User: The target is a FIST domain-containing protein from Omnitrophica bacterium.

Target sequence: MVGKAPELDFMVDYEIRSARRYQRFVSMVMVGNDSVDEKFQAIFPDVVRDSDECFCTDKGAFVLMGETDGTGALIAIDRYKKFFEGSVDLRFGVASFPFDGNTAEELISTALRRFGQARNGEIGTVVTTG

Starting binder: QEEEEELRREFEENKEFFKERIERLMERLDRQMSRANSSKRQDIKRLKRFLRKLLDELNEGDPDGDFMVDLMEFIREMFEFVYNALKN

Predicted starting complex, target first:
Amino acid sequence: MVGKAPELDFMVDYEIRSARRYQRFVSMVMVGNDSVDEKFQAIFPDVVRDSDECFCTDKGAFVLMGETDGTGALIAIDRYKKFFEGSVDLRFGVASFPFDGNTAEELISTALRRFGQARNGEIGTVVTTG
Amino acid sequence: QEEEEELRREFEENKEFFKERIERLMERLDRQMSRANSSKRQDIKRLKRFLRKLLDELNEGDPDGDFMVDLMEFIREMFEFVYNALKN
């Protein structure tokens, strides 16, 4: 039930094509909760690194992290947790190319599915498998 | 080898066409920025950053045969999508 920006698919597709060519990694993170307020939506794009892209949704945001493996994604997630600690309760689903998929659809759907699993856990849950 | 040289020629011919169209799309997005609300402005800025990334690849990249094909296909599909989205 996550609204998508129209260009999300194209931008992830490009990142994967580029990563495949240059033998690099890409990570996709779905971050959010059952509901997030306008404060999160307004602030979160400024929390994301300049090298990453943020796509707002009704439950949070997708973050596209070029040249970033799963370990790098977890480092970024720790920063998000600290920034919003006590303010917004966040959960996270992570998918990384090539480990978790080879297409934009696989990466996006896997991150979203894992976010769904994370919503069943306690605040701060990060799902990276499954 | 002869196929690779022909592919590179086609890529170089298409490269300038793609760059010009990308630049024109960025100008169109600049014009839309002035009428956009905060959310739309973020979307436009994100798209412009992406288009700049594509221009950088076209200007500075050294793609091999497989990537030349991938890149040309990607750019054509992207323009088709964006052009249709802007039609209305």
């Amino acid at each position: 039930m996550v609204g998508k920006a129209p260009e999300l698919d194209f931008m992830v597709d490009y990142e994967i094509r580029s990563a495949r060519r240059y033998q690099r990694f890409v990570s996709m993170v779905m971050v959010g909760n059952d509901s997030v307020d306008e404060k999160f939506q307004a602030i979160f794009p400024d929390v994301v690194r300049d090298s990453d892209e943020c796509f707002c949704t009704d439950k949070g945001a997708f973050v596209l992290m070029g040249e970033t493996d799963g370990t790098g994604a977890l480092i970024a997630i720790d920063r998000y947790k600290k920034f919003f600690e006590g303010s917004v309760d966040l959960r996270f689903g992570v998918a990384s190319f090539p480990f978790d998929g080879n297409t934009a659809e696989e990466l996006i759907s896997t991150a979203l599915r894992r976010f769904g699993q994370a919503r069943n856990g306690e605040i701060g849950t990060v799902v990276t498998t499954g | 080898q002869e196929e690779e040289e022909e592919l590179r020629r086609e890529f170089e011919e298409n490269k300038e066409f793609f760059k010009e169209r990308i630049e024109r799309l960025m100008e169109r997005l600049d014009r839309q920025m002035s009428r956009a609300n905060s959310s739309k402005r973020q979307d436009i800025k994100r798209l412009k950053r992406f288009l700049r990334k594509l221009l950088d690849e076209l200007n500075e990249g050294d793609p091999d045969g497989d990537f030349m094909v991938d890149l040309m296909e990607f750019i054509r599909e992207m323009f088709e999508f964006v052009y249709n989205a802007l039609k209305n």

Expert: Every structure and binding outcome here comes from computation, not measurement.

User: What do F50Y, G61P and M78H do to the binder?

Expert: This variant is predicted to bind more weakly than the starting design, our initial baseline. On binder helix 2, F50 packs against target M11 and Y14; Y50 keeps M11 but trades Y14 for a hydrogen bond to target E53. On helix 3, H78 loses methionine's contact with target F10, while P61 in the loop makes no lasting contact. The binder also shifts. Lost nonpolar packing may be the cost, though no substitution is isolated.

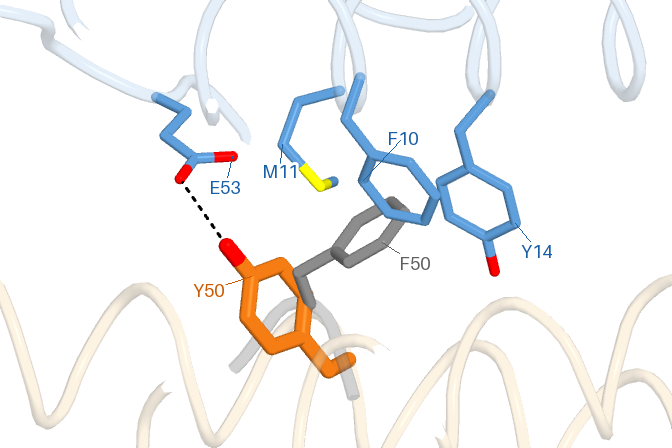
F50Y near target F10, M11, Y14 and E53, with the old side chain gray, the new one orange and target residues blue. These views use one predicted model apiece and draw its polar contacts as dashes; some don't hold up in repeat predictions, and the text doesn't count them.

User: And K53D, D62I and L71M?

Expert: The prediction is much weaker binding, with no reliable placement of the binder. In the baseline, K53 lies against target Y14 and forms a salt bridge with target E15, which aspartate would probably repel. Loop residue D62 hydrogen-bonds through its backbone to target R21, and L71 only grazes Y14. The charge reversal is a plausible but unproven cause.

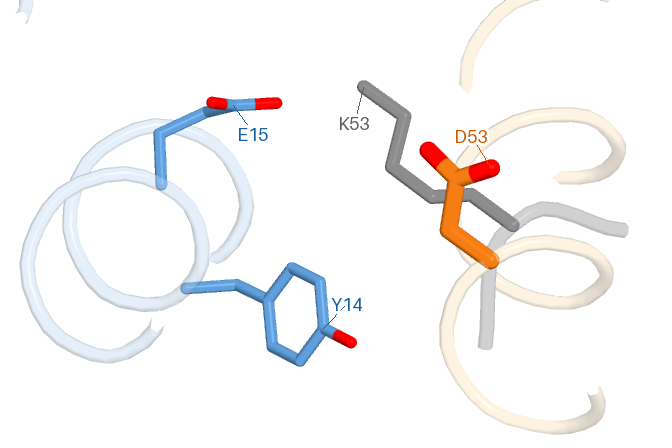
K53D with target Y14 and E15.

User: What about R46E, L71A and F81V?

Expert: Binding is predicted to be far weaker, and the docking is uncertain. R46, on helix 2, makes a salt bridge with target E7, hydrogen-bonds to the target's C54 backbone and packs on its M11, E53 and F55. Glutamate would bring negative charge between two acids. Valine may also fall short of target P6 and F10, which F81 covers, and alanine shrinks position 71, so the blame cannot be divided.

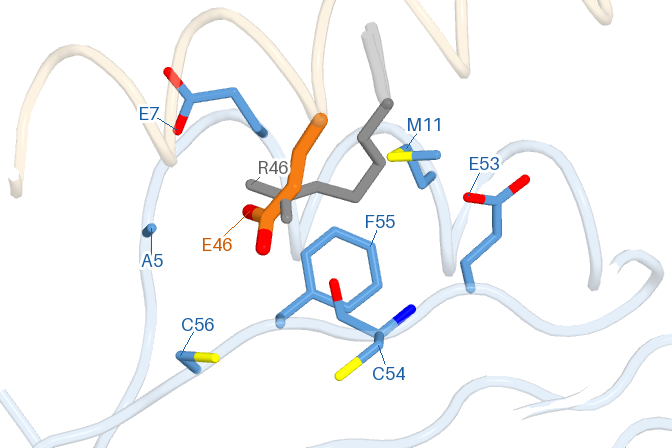
R46E among target E7, M11, E53, C54 and F55.

User: How does D43K fare?

Expert: It is predicted to bind more tightly and becomes the baseline. D43, on helix 2, puts a negative charge near target E7. Lysine only brushes E7, so the benefit likely comes from relieving repulsion. Elsewhere, binder D62 gains a salt bridge to target R21 and a backbone hydrogen bond to target Y22.

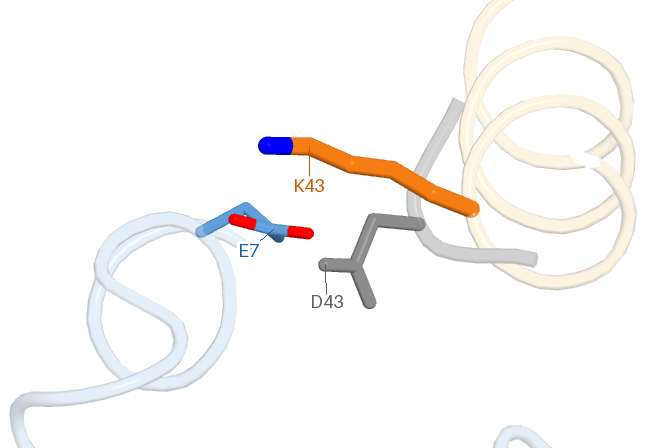
D43K beside target E7.

User: With K43 in place, what does E60R do?

Expert: Much weaker binding is predicted, so E60 stays. This residue on helix 2 has no persistent target contact, whereas arginine packs against and hydrogen-bonds to target Y22. However, binder D62 loses its bonds to both R21 and Y22. The arginine may crowd out the loop, and its charge may sit poorly near target R21.

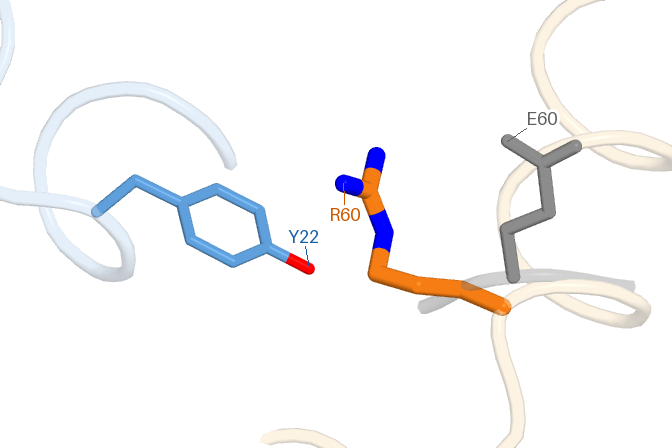
R60 replacing E60 near target Y22.

User: What happens with R24E, F74S and M78F?

Expert: Together they are predicted to tighten binding, and all three enter the baseline. On helix 3, F74 packs on target F10, D13, Y14 and R17; serine keeps Y14 and hydrogen-bonds to R17. F78 reaches target M11 as well as F10, and binder L47 now meets target E7, though D62 loses the bonds it recently gained. Position 24, on helix 1, has no stable contact either way. Moving the aromatic ring one turn along may improve the fit, but the credit belongs to the group.

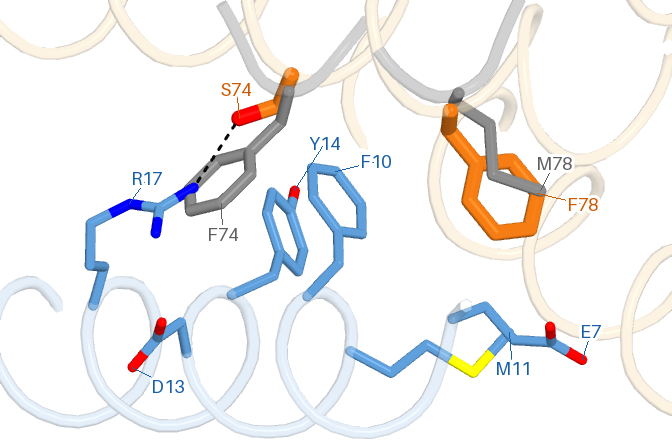
F74S and M78F with target F10, M11, D13, Y14 and R17.

User: And F67E?

Expert: That variant is predicted to bind far more weakly. F67, on helix 3, rests against target R21, and glutamate does too, without forming a salt bridge. R21 switches its pairing from binder D64 to D70, which stops packing on target R17. An aromatic face probably supports the arginine better than another acid in an already acidic stretch.

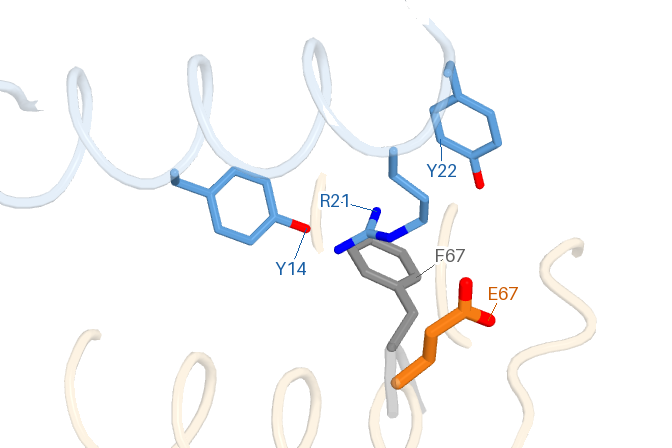
F67E near target Y14, R21 and Y22.

User: What does K19L change?

Expert: Predicted binding is essentially unchanged, and the baseline keeps K19. Neither side chain at this helix 1 position holds any contact with the target. Binder E57 loses its hydrogen bond to target Y22, without apparent cost.

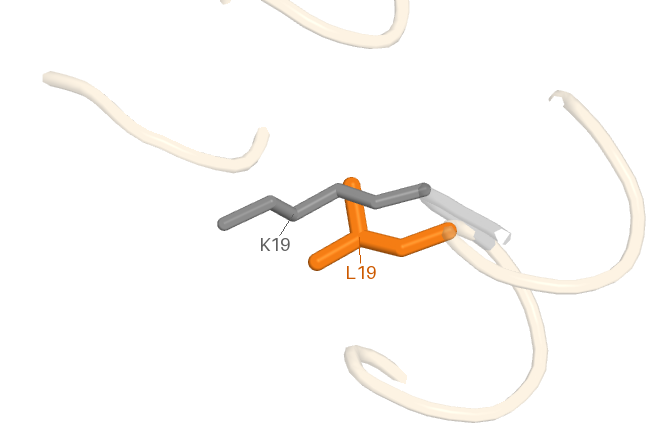
K19L, with no target residue close enough to draw.

User: How about R46K, E57K and L71W?

Expert: This combination is predicted to bind much more weakly and has no dependable bound arrangement. Lysine keeps the charge of R46 but lacks the broad guanidinium group that may let it engage target E7 and C54 together. E57K replaces a hydrogen-bond partner of target Y22, and tryptophan adds bulk where L71 just reaches target Y14. Any of these could contribute.

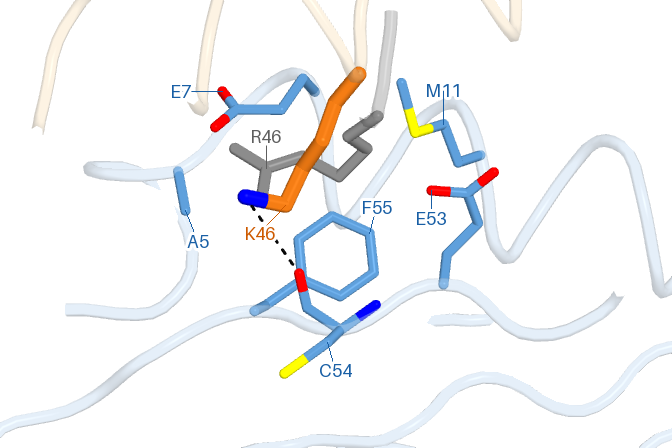
R46K facing target E7, M11, E53, C54 and F55.

User: What about F50V alone?

Expert: Far weaker binding is predicted, with no convincing placement on the target. In the baseline, F50 spans target F10, M11 and Y14. Valine is nonpolar too, but probably too short to fill this patch, and it suits a helix less well. As a lone substitution, it directly shows the importance of position 50.

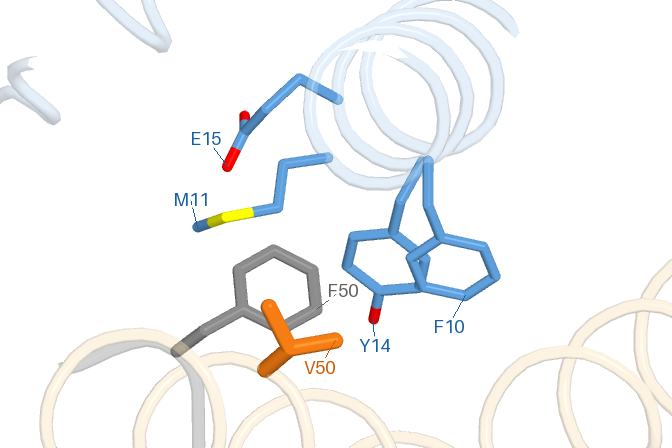
F50V with target F10, M11, Y14 and E15.

User: And L54M, S74R and E77N?

Expert: They are predicted to weaken binding and are not kept. M54 adds target F10 to leucine's contact with Y14, while binder F50 loses F10. R74 still touches Y14, but replaces serine's hydrogen bond to target R17 with packing that brings two positive charges together. The shorter N77 hardly reaches F10, which E77 packs against. Repulsion and poorer packing may both matter.

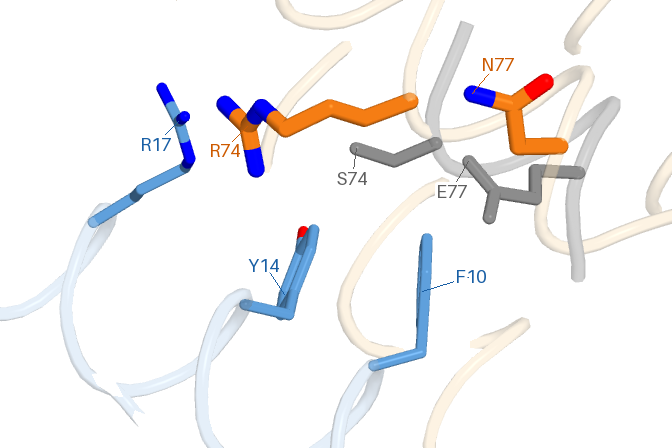
S74R and E77N near target F10, Y14 and R17.

User: What do K43Y, F50L and F78L do?

Expert: The variant is predicted to bind more weakly than the baseline. Y43 packs on target E7, which lysine only skims. L50 retains target F10, M11 and Y14, while L78 keeps F10 and swaps M11 for Y14. Binder Q42, L47 and L54 lose packing contacts, despite new salt bridges elsewhere. Leucines may fill the patch less fully than phenylalanines, though losing the charge at 43 could also count.

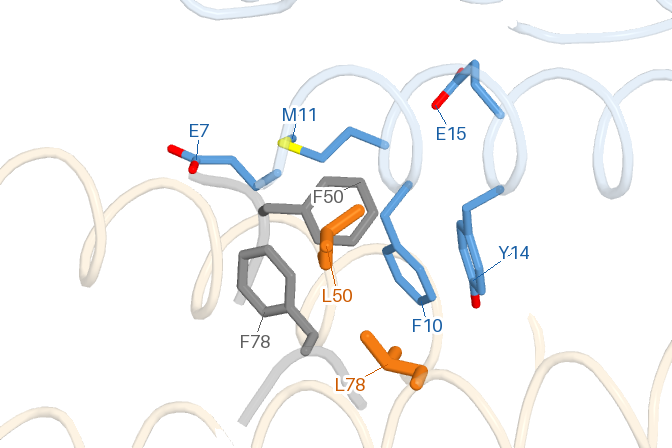
F50L and F78L against target F10, M11 and Y14.

User: How do L71I and E77Q fare?

Expert: Tighter binding is predicted, and the baseline takes both. On helix 3, I71 grazes target Y14 as leucine does, and Q77 packs on target F10 as glutamate does. Binder D70 stops packing on target R17. The contacts do not explain the gain, although a neutral side chain of the same length may be easier to bury beside F10.

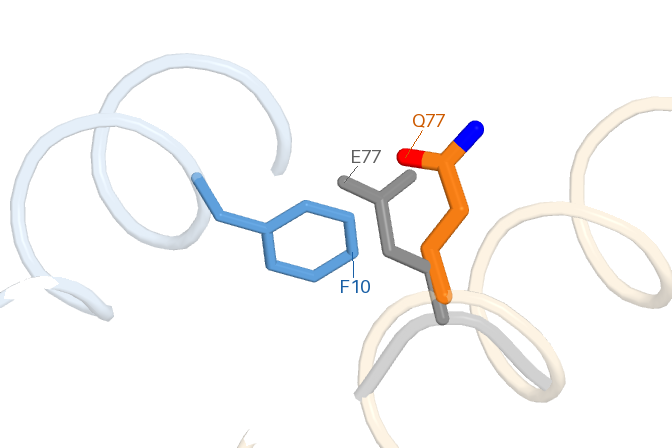
E77Q beside target F10.

User: What about R46Y, K53P and E57G?

Expert: These are predicted to bind much more weakly, leaving the binder's position unresolved. They remove the side chains that pair with target E7, E15 and Y22, respectively. Proline and glycine are also likely to destabilize helix 2, so lost contacts cannot be separated from damage to the fold.

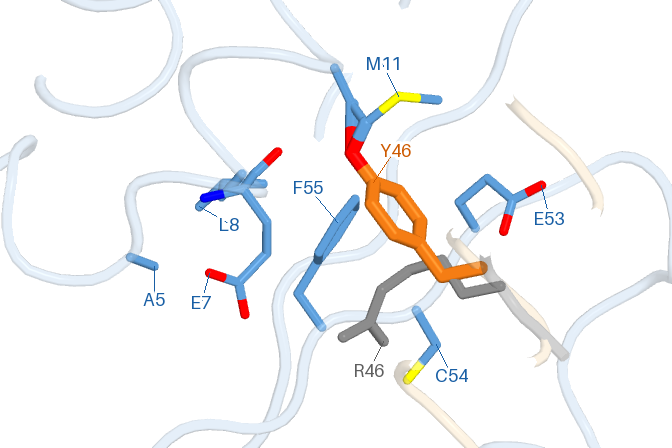
R46Y among target E7, M11, E53, C54 and F55.

User: And L47Y?

Expert: It is predicted to bind about as tightly as the baseline, which retains L47. Leucine, on helix 2, packs on target E7; tyrosine does too, adding a hydrogen bond to it and contact with target M11. The position evidently has room for a ring, but the extra contacts bring no clear benefit.

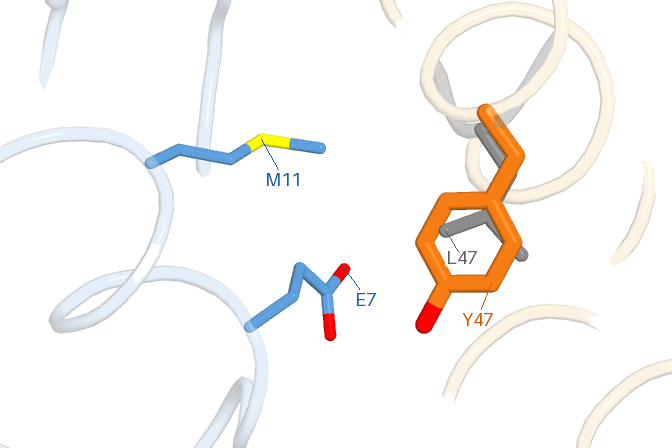
L47Y with target E7 and M11.

User: What happens with L47N and D56R?

Expert: Predicted binding is weaker, so the baseline stands. N47 scarcely touches target E7, giving up leucine's packing, and position 56 makes no sustained target contact with either side chain. Since tyrosine is tolerated at 47, a small polar residue may provide too little surface, though the charge reversal at 56 could also contribute.

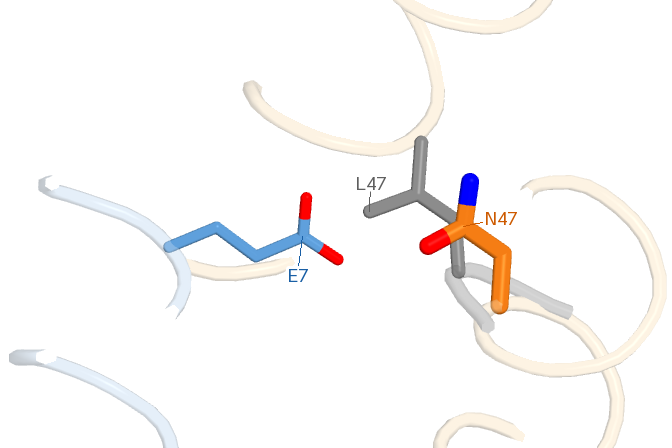
L47N beside target E7.

User: Which design comes out best, and what does this target want?

Expert: The best carries R24E, D43K, L71I, F74S, E77Q and M78F. It is predicted to bind much more tightly than the starting design, with a confidently modelled interface.

Final binder: QEEEEELRREFEENKEFFKERIEELMERLDRQMSRANSSKRQKIKRLKRFLRKLLDELNEGDPDGDFMVDIMESIRQFFEFVYNALKN

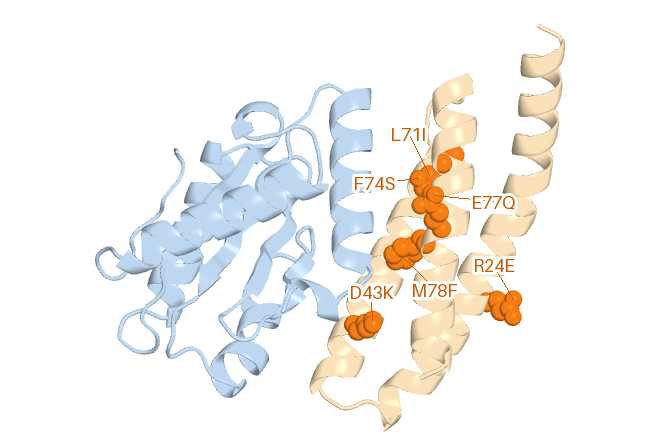
The final complex, with the target pale blue, the binder pale orange and side chains that differ from the start as orange spheres.

The predictions favor nonpolar coverage of target F10, M11 and Y14, supplied by binder F50, L54, F78 and F81. The evidence is firmest for phenylalanine at 50. Binder S74 and Q77 border that patch, though both arrive with other substitutions.

Around it, the favored design matches charges. Binder R46, R49 and K53 pair with target E7, E53 and E15, and every variant replacing R46 fares badly, albeit never with that change alone. Binder D64 and D70 pair with target R21 and R17, F67 supports R21, and E57 meets Y22. Lysine is preferred to aspartate at 43, and leucine or tyrosine suits 47.

The predictions argue against a small side chain at 50, an acid at 43 or 67, and arginine at 60. More tentatively, they disfavor acids at 46 and 53, arginine at 74, and helix breakers within helix 2.